A bulky tryptophan sits in a loop of the target, a ribonuclease domain-containing protein from the Terrabacteria group. Beside it, a helix and neighboring strands present hydrophobic side chains bordered by charged ones. The binder facing this site is a nanobody, numbered sequentially along its chain. All structures here are predicted, and every verdict on binding is computed from them rather than measured.

Target sequence: MPIDEERALLDSLKHVDDGTIPNGNLSRRWAIPFRNRYGDLPSGSYREYRVAPPLGITNAGPRRIVKNIDTGEVYYTWTHYEDAGEPAFVRIR

Starting nanobody: DVQLVESGGGLVQAGGSLRVSCAASGRTLSTATVGWFRQAPGKEREFVAAIIILFGSTYYADSVKGRFTISRDSAKNTVYLQMNSLKPEDTAVYYCAAVPGLLLGEWNKPEEYDYWGQGTQVTVSS

A model of the two together, with the target as the first chain:
Amino acid sequence: MPIDEERALLDSLKHVDDGTIPNGNLSRRWAIPFRNRYGDLPSGSYREYRVAPPLGITNAGPRRIVKNIDTGEVYYTWTHYEDAGEPAFVRIR
Amino acid sequence: DVQLVESGGGLVQAGGSLRVSCAASGRTLSTATVGWFRQAPGKEREFVAAIIILFGSTYYADSVKGRFTISRDSAKNTVYLQMNSLKPEDTAVYYCAAVPGLLLGEWNKPEEYDYWGQGTQVTVSS
Repeated sequence: MPIDEERALLDSLKHVDDGTIPNGNLSRRWAIPFRNRYGDLPSGSYREYRVAPPLGITNAGPRRIVKNIDTGEVYYTWTHYEDAGEPAFVRIR
Repeated sequence: DVQLVESGGGLVQAGGSLRVSCAASGRTLSTATVGWFRQAPGKEREFVAAIIILFGSTYYADSVKGRFTISRDSAKNTVYLQMNSLKPEDTAVYYCAAVPGLLLGEWNKPEEYDYWGQGTQVTVSS
């Protein structure tokens, strides 16, 4: 796993923690509701935030931070979470 | 839930090498953070090395950097610690620890890890 992915996650997470909005494409659909339609995460109120794709990738990709705004729990996903066969949420904190 | 079993400890002369293993069962480590900690008698448990499995990112205590290498074998659900240029001060019980998730910047804190093995003794003689 290249260091670029960890750095991109940390950059977006800093904006999430600071309450700031990143520049450019990442600001589009920043802090929008995440529905948790398939129940992959515990019940709660969630927001999703974009994470930059690895260097050399020009599309936005599926990488997101998902935060439970009730508890402060934070998750990372790198796949389309609407794909019921391949949910990939990992706890950050 | 995950069970961790360390192996590969033993007695080795100073300057020697040893590889300890941490085999996980019950759950895959694919999205986990795995750390190695050690404790000598009468001392606090101290951080040795960590790997964030999803990213392949590795981190080391200053005292072992350049001598120890943490690695993984995903097919065997196992993490290794290769210890080279061993010194008597490396003598300790080595513990493997794991937590589901990414410990971004907190990988050196034992309280952040949920699962612990029972340890393997490493003894380095002069």

Mutations are always in the nanobody, whose binding loops are CDR1, CDR2 and CDR3. Each variant is made from, and compared with, the best design so far, initially the starting sequence.

Problem: If we mutate phenylalanine 55 to asparagine and leucine 102 to glutamine, do we lose predicted affinity?

Solution: Yes, it falls sharply. In CDR2, Phe55 lies against the target's Glu5, Glu6, Leu9 and Tyr76, while Leu102 in CDR3 covers the target's Tyr76 and Val90. The variant cannot be placed reliably. Polar amides probably suit these hydrophobic contacts poorly, though the two effects cannot be separated.

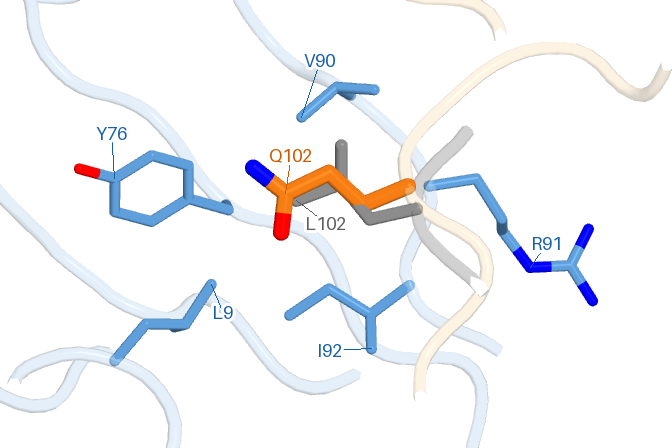
Leucine 102 to glutamine, overlaid on the earlier pose near target Tyr76 and Val90, with the old side chain gray, the new one orange and target residues blue. Throughout, dashed lines are the polar contacts of just the one model drawn; the text follows the consensus of the predictions, so the two can differ.

Problem: Evaluate phenylalanine 55 to arginine with tyrosine 59 to arginine: better binder, worse binder, or equivalent?

Solution: Worse binder, by prediction. Tyr59 in CDR2 hydrogen-bonds to the target's Glu6, and arginines might seem natural partners for the acidic helix. Yet no dependable pose emerges, suggesting that opposite charge cannot replace the fit of the two rings.

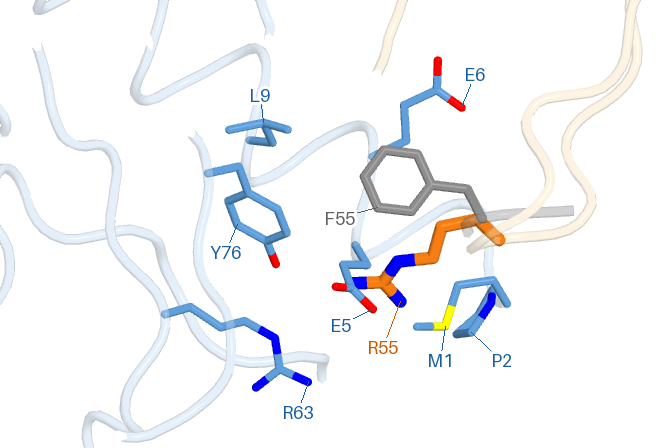
Phenylalanine 55 to arginine, overlaid on the earlier pose by target Glu5, Glu6 and Leu9.

Problem: Are leucine 54 to lysine, phenylalanine 55 to asparagine and serine 57 to threonine together expected to increase affinity?

Solution: No; a large decrease is expected. Leu54 rests on the target's Met1, Tyr76 and Trp78, and Ser57 hydrogen-bonds to its Glu6. With all three CDR2 residues changed, the binding mode is uncertain. Losing the Phe55 ring is a plausible cause, but not an isolated one.

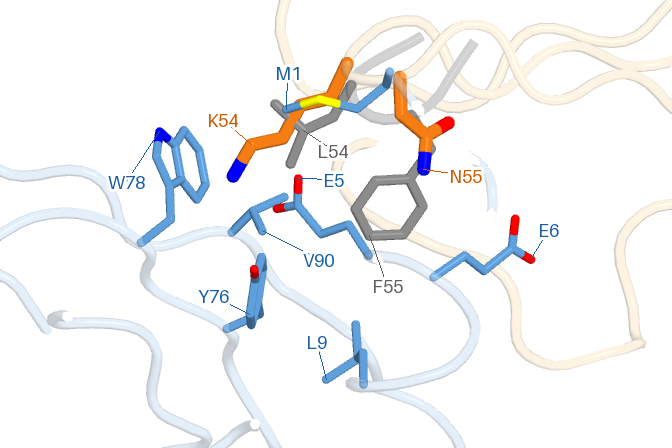
Leucine 54 to lysine and phenylalanine 55 to asparagine, set on the earlier pose near target Glu5, Tyr76 and Trp78.

Problem: If we mutate leucine 102 to glutamate, do we lose predicted affinity?

Solution: Yes, by a wide margin. Leu102 packs against the target's Tyr76 and Val90 while its backbone hydrogen-bonds to that of Arg91. This mutation alone leaves no convincing pose. The likely reason is the cost of stripping water from a carboxylate to bury it on a hydrophobic patch.

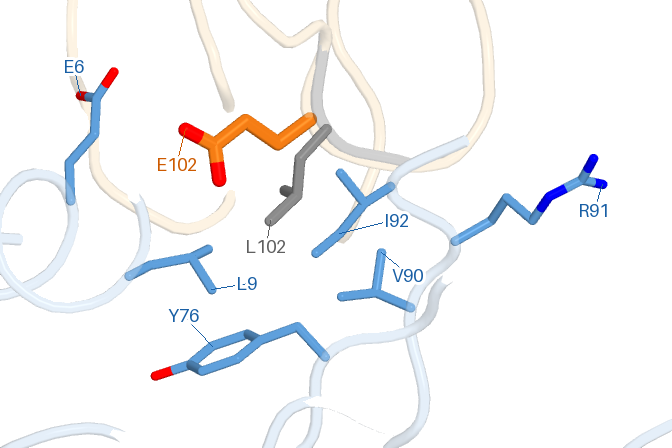
Leucine 102 to glutamate, overlaid on the earlier pose beside target Tyr76, Val90 and Arg91.

Problem: Evaluate threonine 31 to isoleucine, leucine 54 to phenylalanine and proline 100 to arginine together: better, worse, or equivalent?

Solution: A worse binder is predicted. Thr31 in CDR1 touches the target's Trp78 and Val90, while Pro100 in CDR3 has no lasting contact. The variant's placement is unreliable. Larger side chains may crowd the target's Trp78, or removing proline may loosen CDR3.

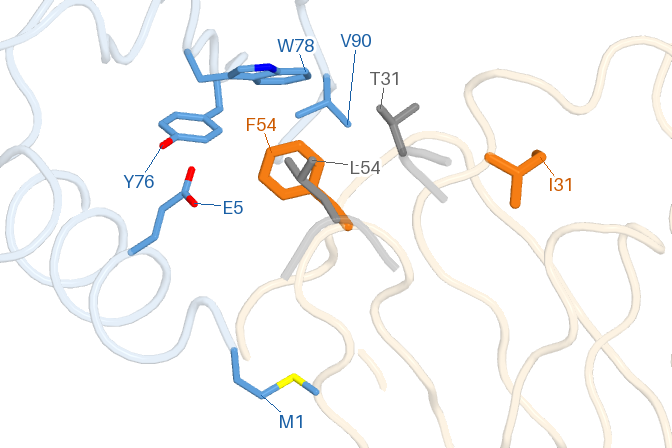
Threonine 31 to isoleucine and leucine 54 to phenylalanine near target Tyr76, Trp78 and Val90.

Problem: Are leucine 54 to tyrosine, serine 57 to aspartate and leucine 102 to serine expected to increase affinity?

Solution: No; a steep drop is expected, and the pose is unresolved. Serine is probably too small and polar to cover the target's Val90 as Leu102 does. Aspartate also puts a negative charge where Ser57 bonds to the target's Glu6. Any of the three mutations could contribute.

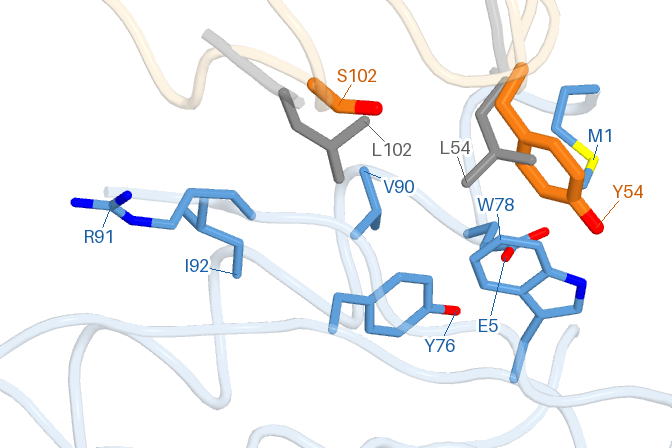
Leucine 54 to tyrosine and leucine 102 to serine, set on the earlier pose near target Tyr76, Trp78 and Val90.

Problem: If we mutate serine 57 to tyrosine, do we lose predicted affinity?

Solution: Yes, it falls. Ser57 offers a hydroxyl to the target's Glu6 from close to the backbone. Tyrosine carries its hydroxyl much farther out, presumably too far to keep that bond, although no trustworthy pose is available to confirm this.

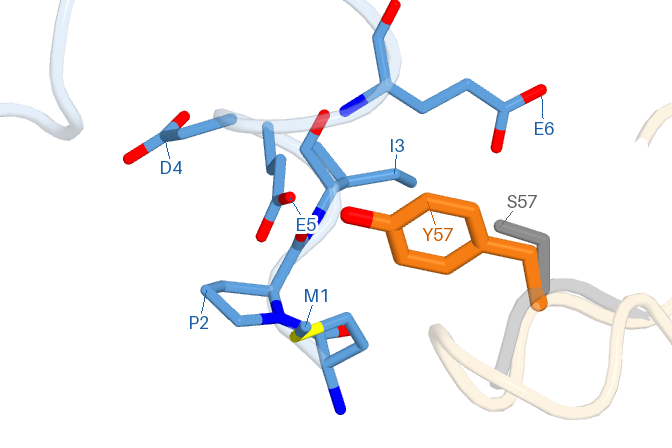
Serine 57 to tyrosine, overlaid on the earlier pose beside target Asp4, Glu5 and Glu6.

Problem: Evaluate phenylalanine 55 to aspartate with leucine 102 to serine: better, worse, or equivalent?

Solution: Much worse, in the prediction. Both residues that flank the target's Leu9 and Tyr76 become small and polar, and the model settles on no clear arrangement. Lost packing probably combines with repulsion from the target's Glu5 and Glu6.

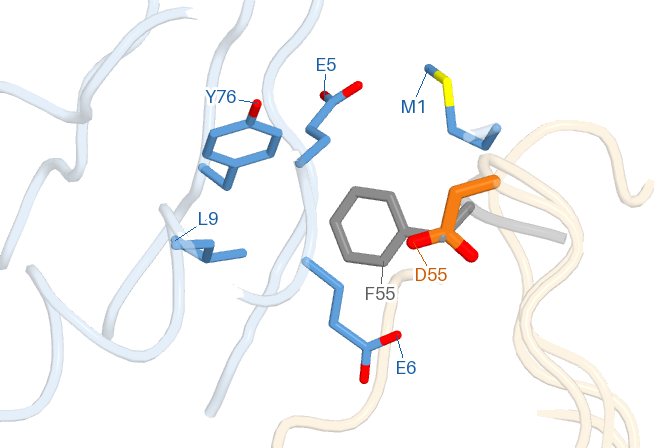
Phenylalanine 55 to aspartate, set on the earlier pose among target Glu5, Glu6, Leu9 and Tyr76.

Problem: Are leucine 54 to phenylalanine, glycine 56 to leucine and serine 57 to arginine expected to increase affinity?

Solution: No; a decrease is expected. Gly56 only grazes the target's Met1, but glycine permits backbone turns that leucine resists. Three larger side chains may distort CDR2 and cost Ser57's bond to the target's Glu6. With the pose uncertain, this remains conjecture.

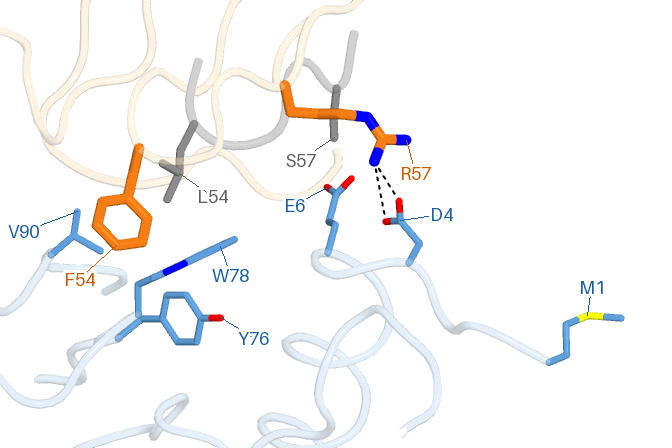
Leucine 54 to phenylalanine and serine 57 to arginine near target Glu6, Tyr76 and Trp78.

Problem: If we mutate leucine 54 to arginine, do we lose predicted affinity?

Solution: No, we gain it. Arg54 gives up leucine's contacts with the target's Met1 and Tyr76, keeps Trp78, and forms a salt bridge with Glu5. Its long side chain apparently serves both the ring and the acid. Elsewhere, Leu102 gains the target's Ile92, while Phe55 loses Tyr76 and Leu104 loses Glu6. This variant becomes the best design so far.

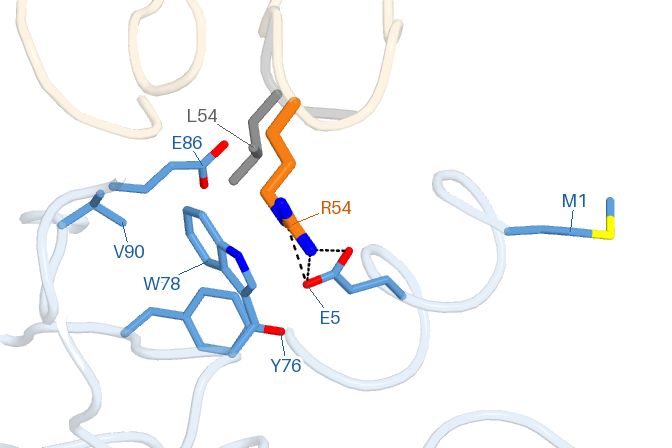
Leucine 54 to arginine with target Glu5, Tyr76 and Trp78.

Problem: Evaluate phenylalanine 55 to aspartate alone: better, worse, or equivalent?

Solution: A far worse binder is predicted. Phe55 now lies along the target's Glu5, Glu6 and Leu9, and aspartate leaves no credible pose. Here position 55 alone is responsible, probably because a short acid cannot cover the leucine and is repelled by the glutamates.

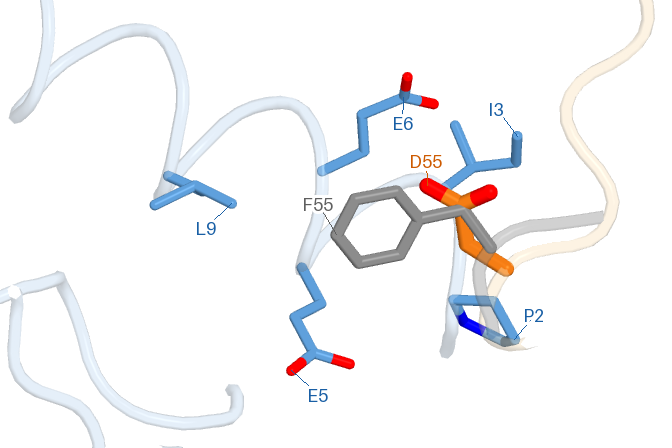
Phenylalanine 55 to aspartate, overlaid on the earlier pose by target Glu5, Glu6 and Leu9.

Problem: Are glycine 101 to glutamate and leucine 104 to phenylalanine expected to increase affinity?

Solution: Yes, an increase is expected. In CDR3, Gly101 only brushes the target's Val90 and Arg91, whereas Glu101 packs against Arg91. Phe104 keeps leucine's contacts with the target's Leu9, Leu10 and Ile92 and adds Glu6, though Leu102 loses Ile92. Charge complementarity, fuller packing or both may help. Both mutations carry forward.

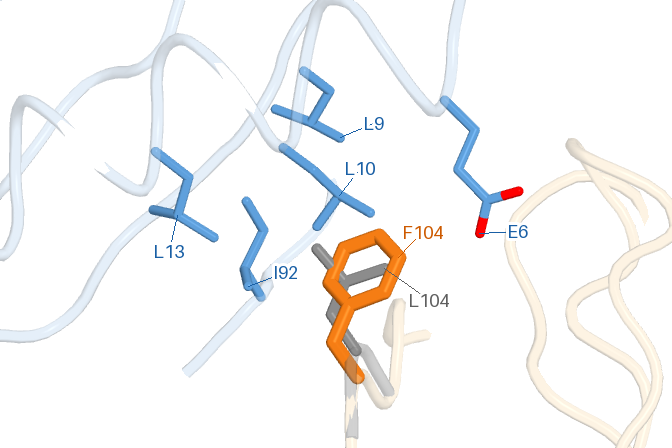
Leucine 104 to phenylalanine among target Glu6, Leu9, Leu10 and Ile92.

Problem: If we mutate arginine 54 to lysine and phenylalanine 104 to leucine, do we lose predicted affinity?

Solution: Yes, a great deal. Yet Lys54 retains the salt bridge to the target's Glu5 and the packing on Trp78, Leu104 touches the same residues as Phe104, and Leu102 regains the target's Ile92. The contacts do not explain the loss, nor can it be assigned to either mutation.

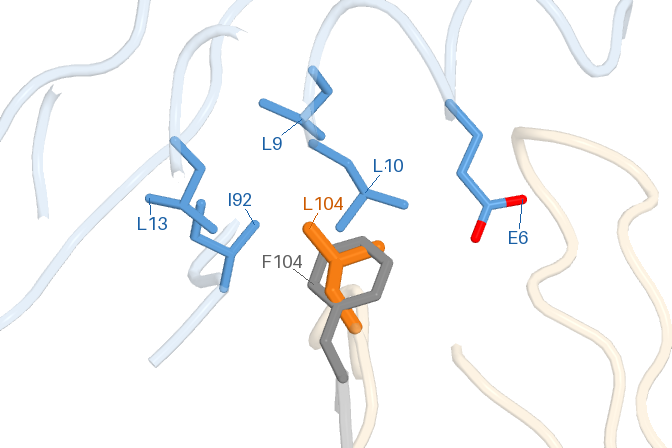
Phenylalanine 104 to leucine among target Glu6, Leu9, Leu10 and Ile92.

Problem: Evaluate isoleucine 53 to valine: better, worse, or equivalent?

Solution: About equivalent, as modelled. Neither residue at this CDR2 position maintains contact with the target, so trimming one carbon presumably matters little. The best design so far keeps Ile53.

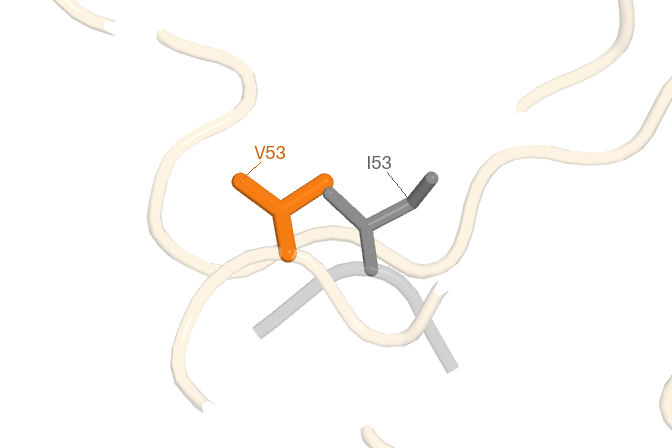
Isoleucine 53 to valine, with no target residue near enough to draw.

Problem: Are threonine 31 to arginine, arginine 54 to phenylalanine and phenylalanine 55 to glutamine expected to increase affinity?

Solution: No; a large decrease is expected. Thr31 now touches the target's Pro87 and Val90, where arginine may be too bulky. Phe54 cannot form a salt bridge with the target's Glu5, and Gln55 lacks a ring to cover Leu9. No firm pose results, and the causes are entangled.

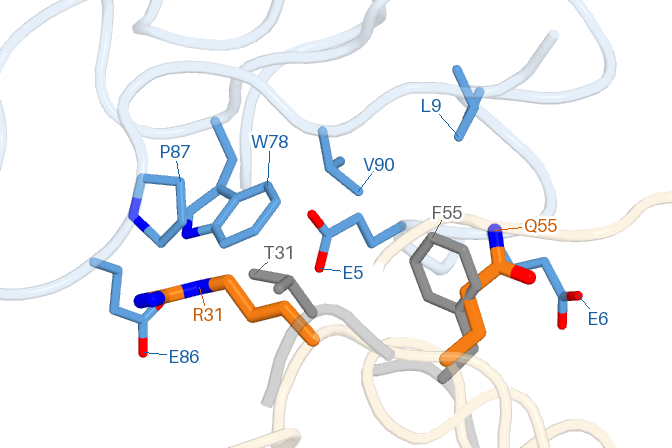
Threonine 31 to arginine and phenylalanine 55 to glutamine, set on the earlier pose near target Glu5, Leu9, Pro87 and Val90.

Problem: If we mutate isoleucine 53 to valine, leucine 102 to isoleucine and phenylalanine 104 to isoleucine, do we lose predicted affinity?

Solution: No, we gain it. Ile102 leaves the target's Tyr76, keeps Val90 and the backbone bond to Arg91, and adds another to Arg93. Ile104 leaves the target's Glu6 and Leu9, keeps Leu10 and Ile92, and meets Arg93 through packing and a backbone bond. Glu101 gains a salt bridge to that arginine, and Phe55 recovers the target's Tyr76.

Isoleucine favors an extended backbone, which may help CDR3 pair with the target's strand. Val53 still makes no steady contact and was neutral alone, so the isoleucines are the likelier source, without either being singled out. All three carry forward.

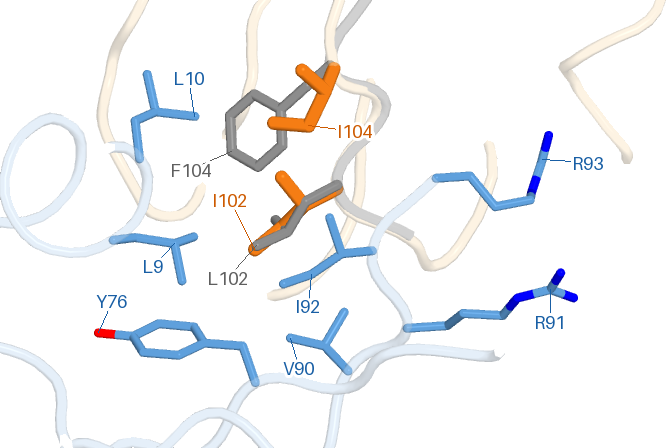
Leucine 102 to isoleucine and phenylalanine 104 to isoleucine along target Val90, Arg91, Ile92 and Arg93.

Problem: Evaluate threonine 28 to serine, glutamate 106 to leucine and tryptophan 107 to tyrosine together: better, worse, or equivalent?

Solution: Worse, by prediction. None of the original residues, in CDR1 and CDR3, steadily touches the target. Leu106 gains packing on the target's Arg93, while Arg54 loses packing on Glu5. Removing an acid near the arginine or weakening support for CDR3 might matter, but the contacts offer no clear explanation.

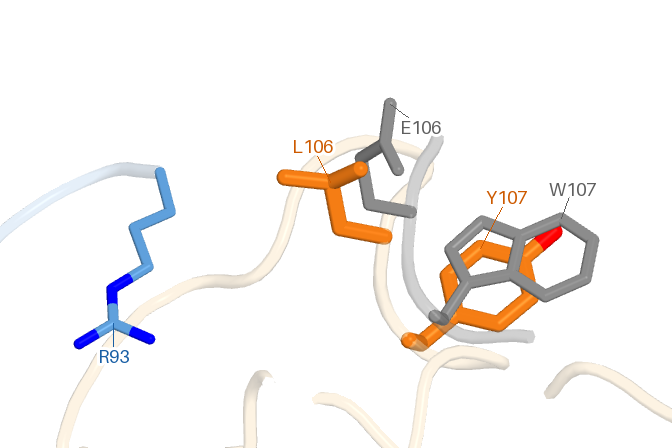
Glutamate 106 to leucine and tryptophan 107 to tyrosine, shown with target Arg93.

The best design overall carries Val53, Arg54, Glu101, Ile102 and Ile104. It is predicted to bind far better than the starting nanobody, with moderate confidence in the modelled interface.

Final nanobody: DVQLVESGGGLVQAGGSLRVSCAASGRTLSTATVGWFRQAPGKEREFVAAIIVRFGSTYYADSVKGRFTISRDSAKNTVYLQMNSLKPEDTAVYYCAAVPEILIGEWNKPEEYDYWGQGTQVTVSS

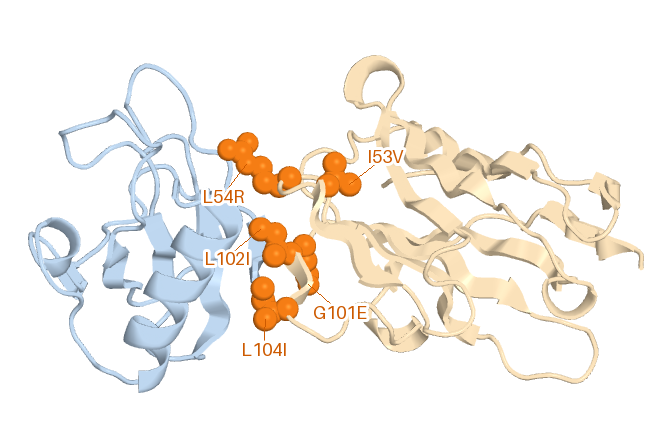
The final complex, with the target pale blue, the binder pale orange and side chains differing from the start as orange spheres.

For this target, the predictions favor a hydrophobic center with complementary charges at its edges. In CDR2, they favor arginine at 54, reaching the target's Glu5 and Trp78, and phenylalanine at 55, covering Leu9 and Tyr76. Ser57 and Tyr59 supply hydroxyls to the target's Glu6, while Thr31 in CDR1 rests on Trp78 and Val90.

In CDR3, they favor hydrophobic residues at 102 and 104, best as a pair of isoleucines, packing on the target's Val90, Leu10 and Ile92 while their backbones bond to Arg91 and Arg93. The binder's Glu101 and Glu112 form salt bridges with that last arginine, and Leu103 packs against it.

The predictions disfavor polar or charged replacements at 55 and 102, most clearly acids, and a bulky side chain at 57. They also caution against assuming that a conservative swap is safe because its contacts look unchanged.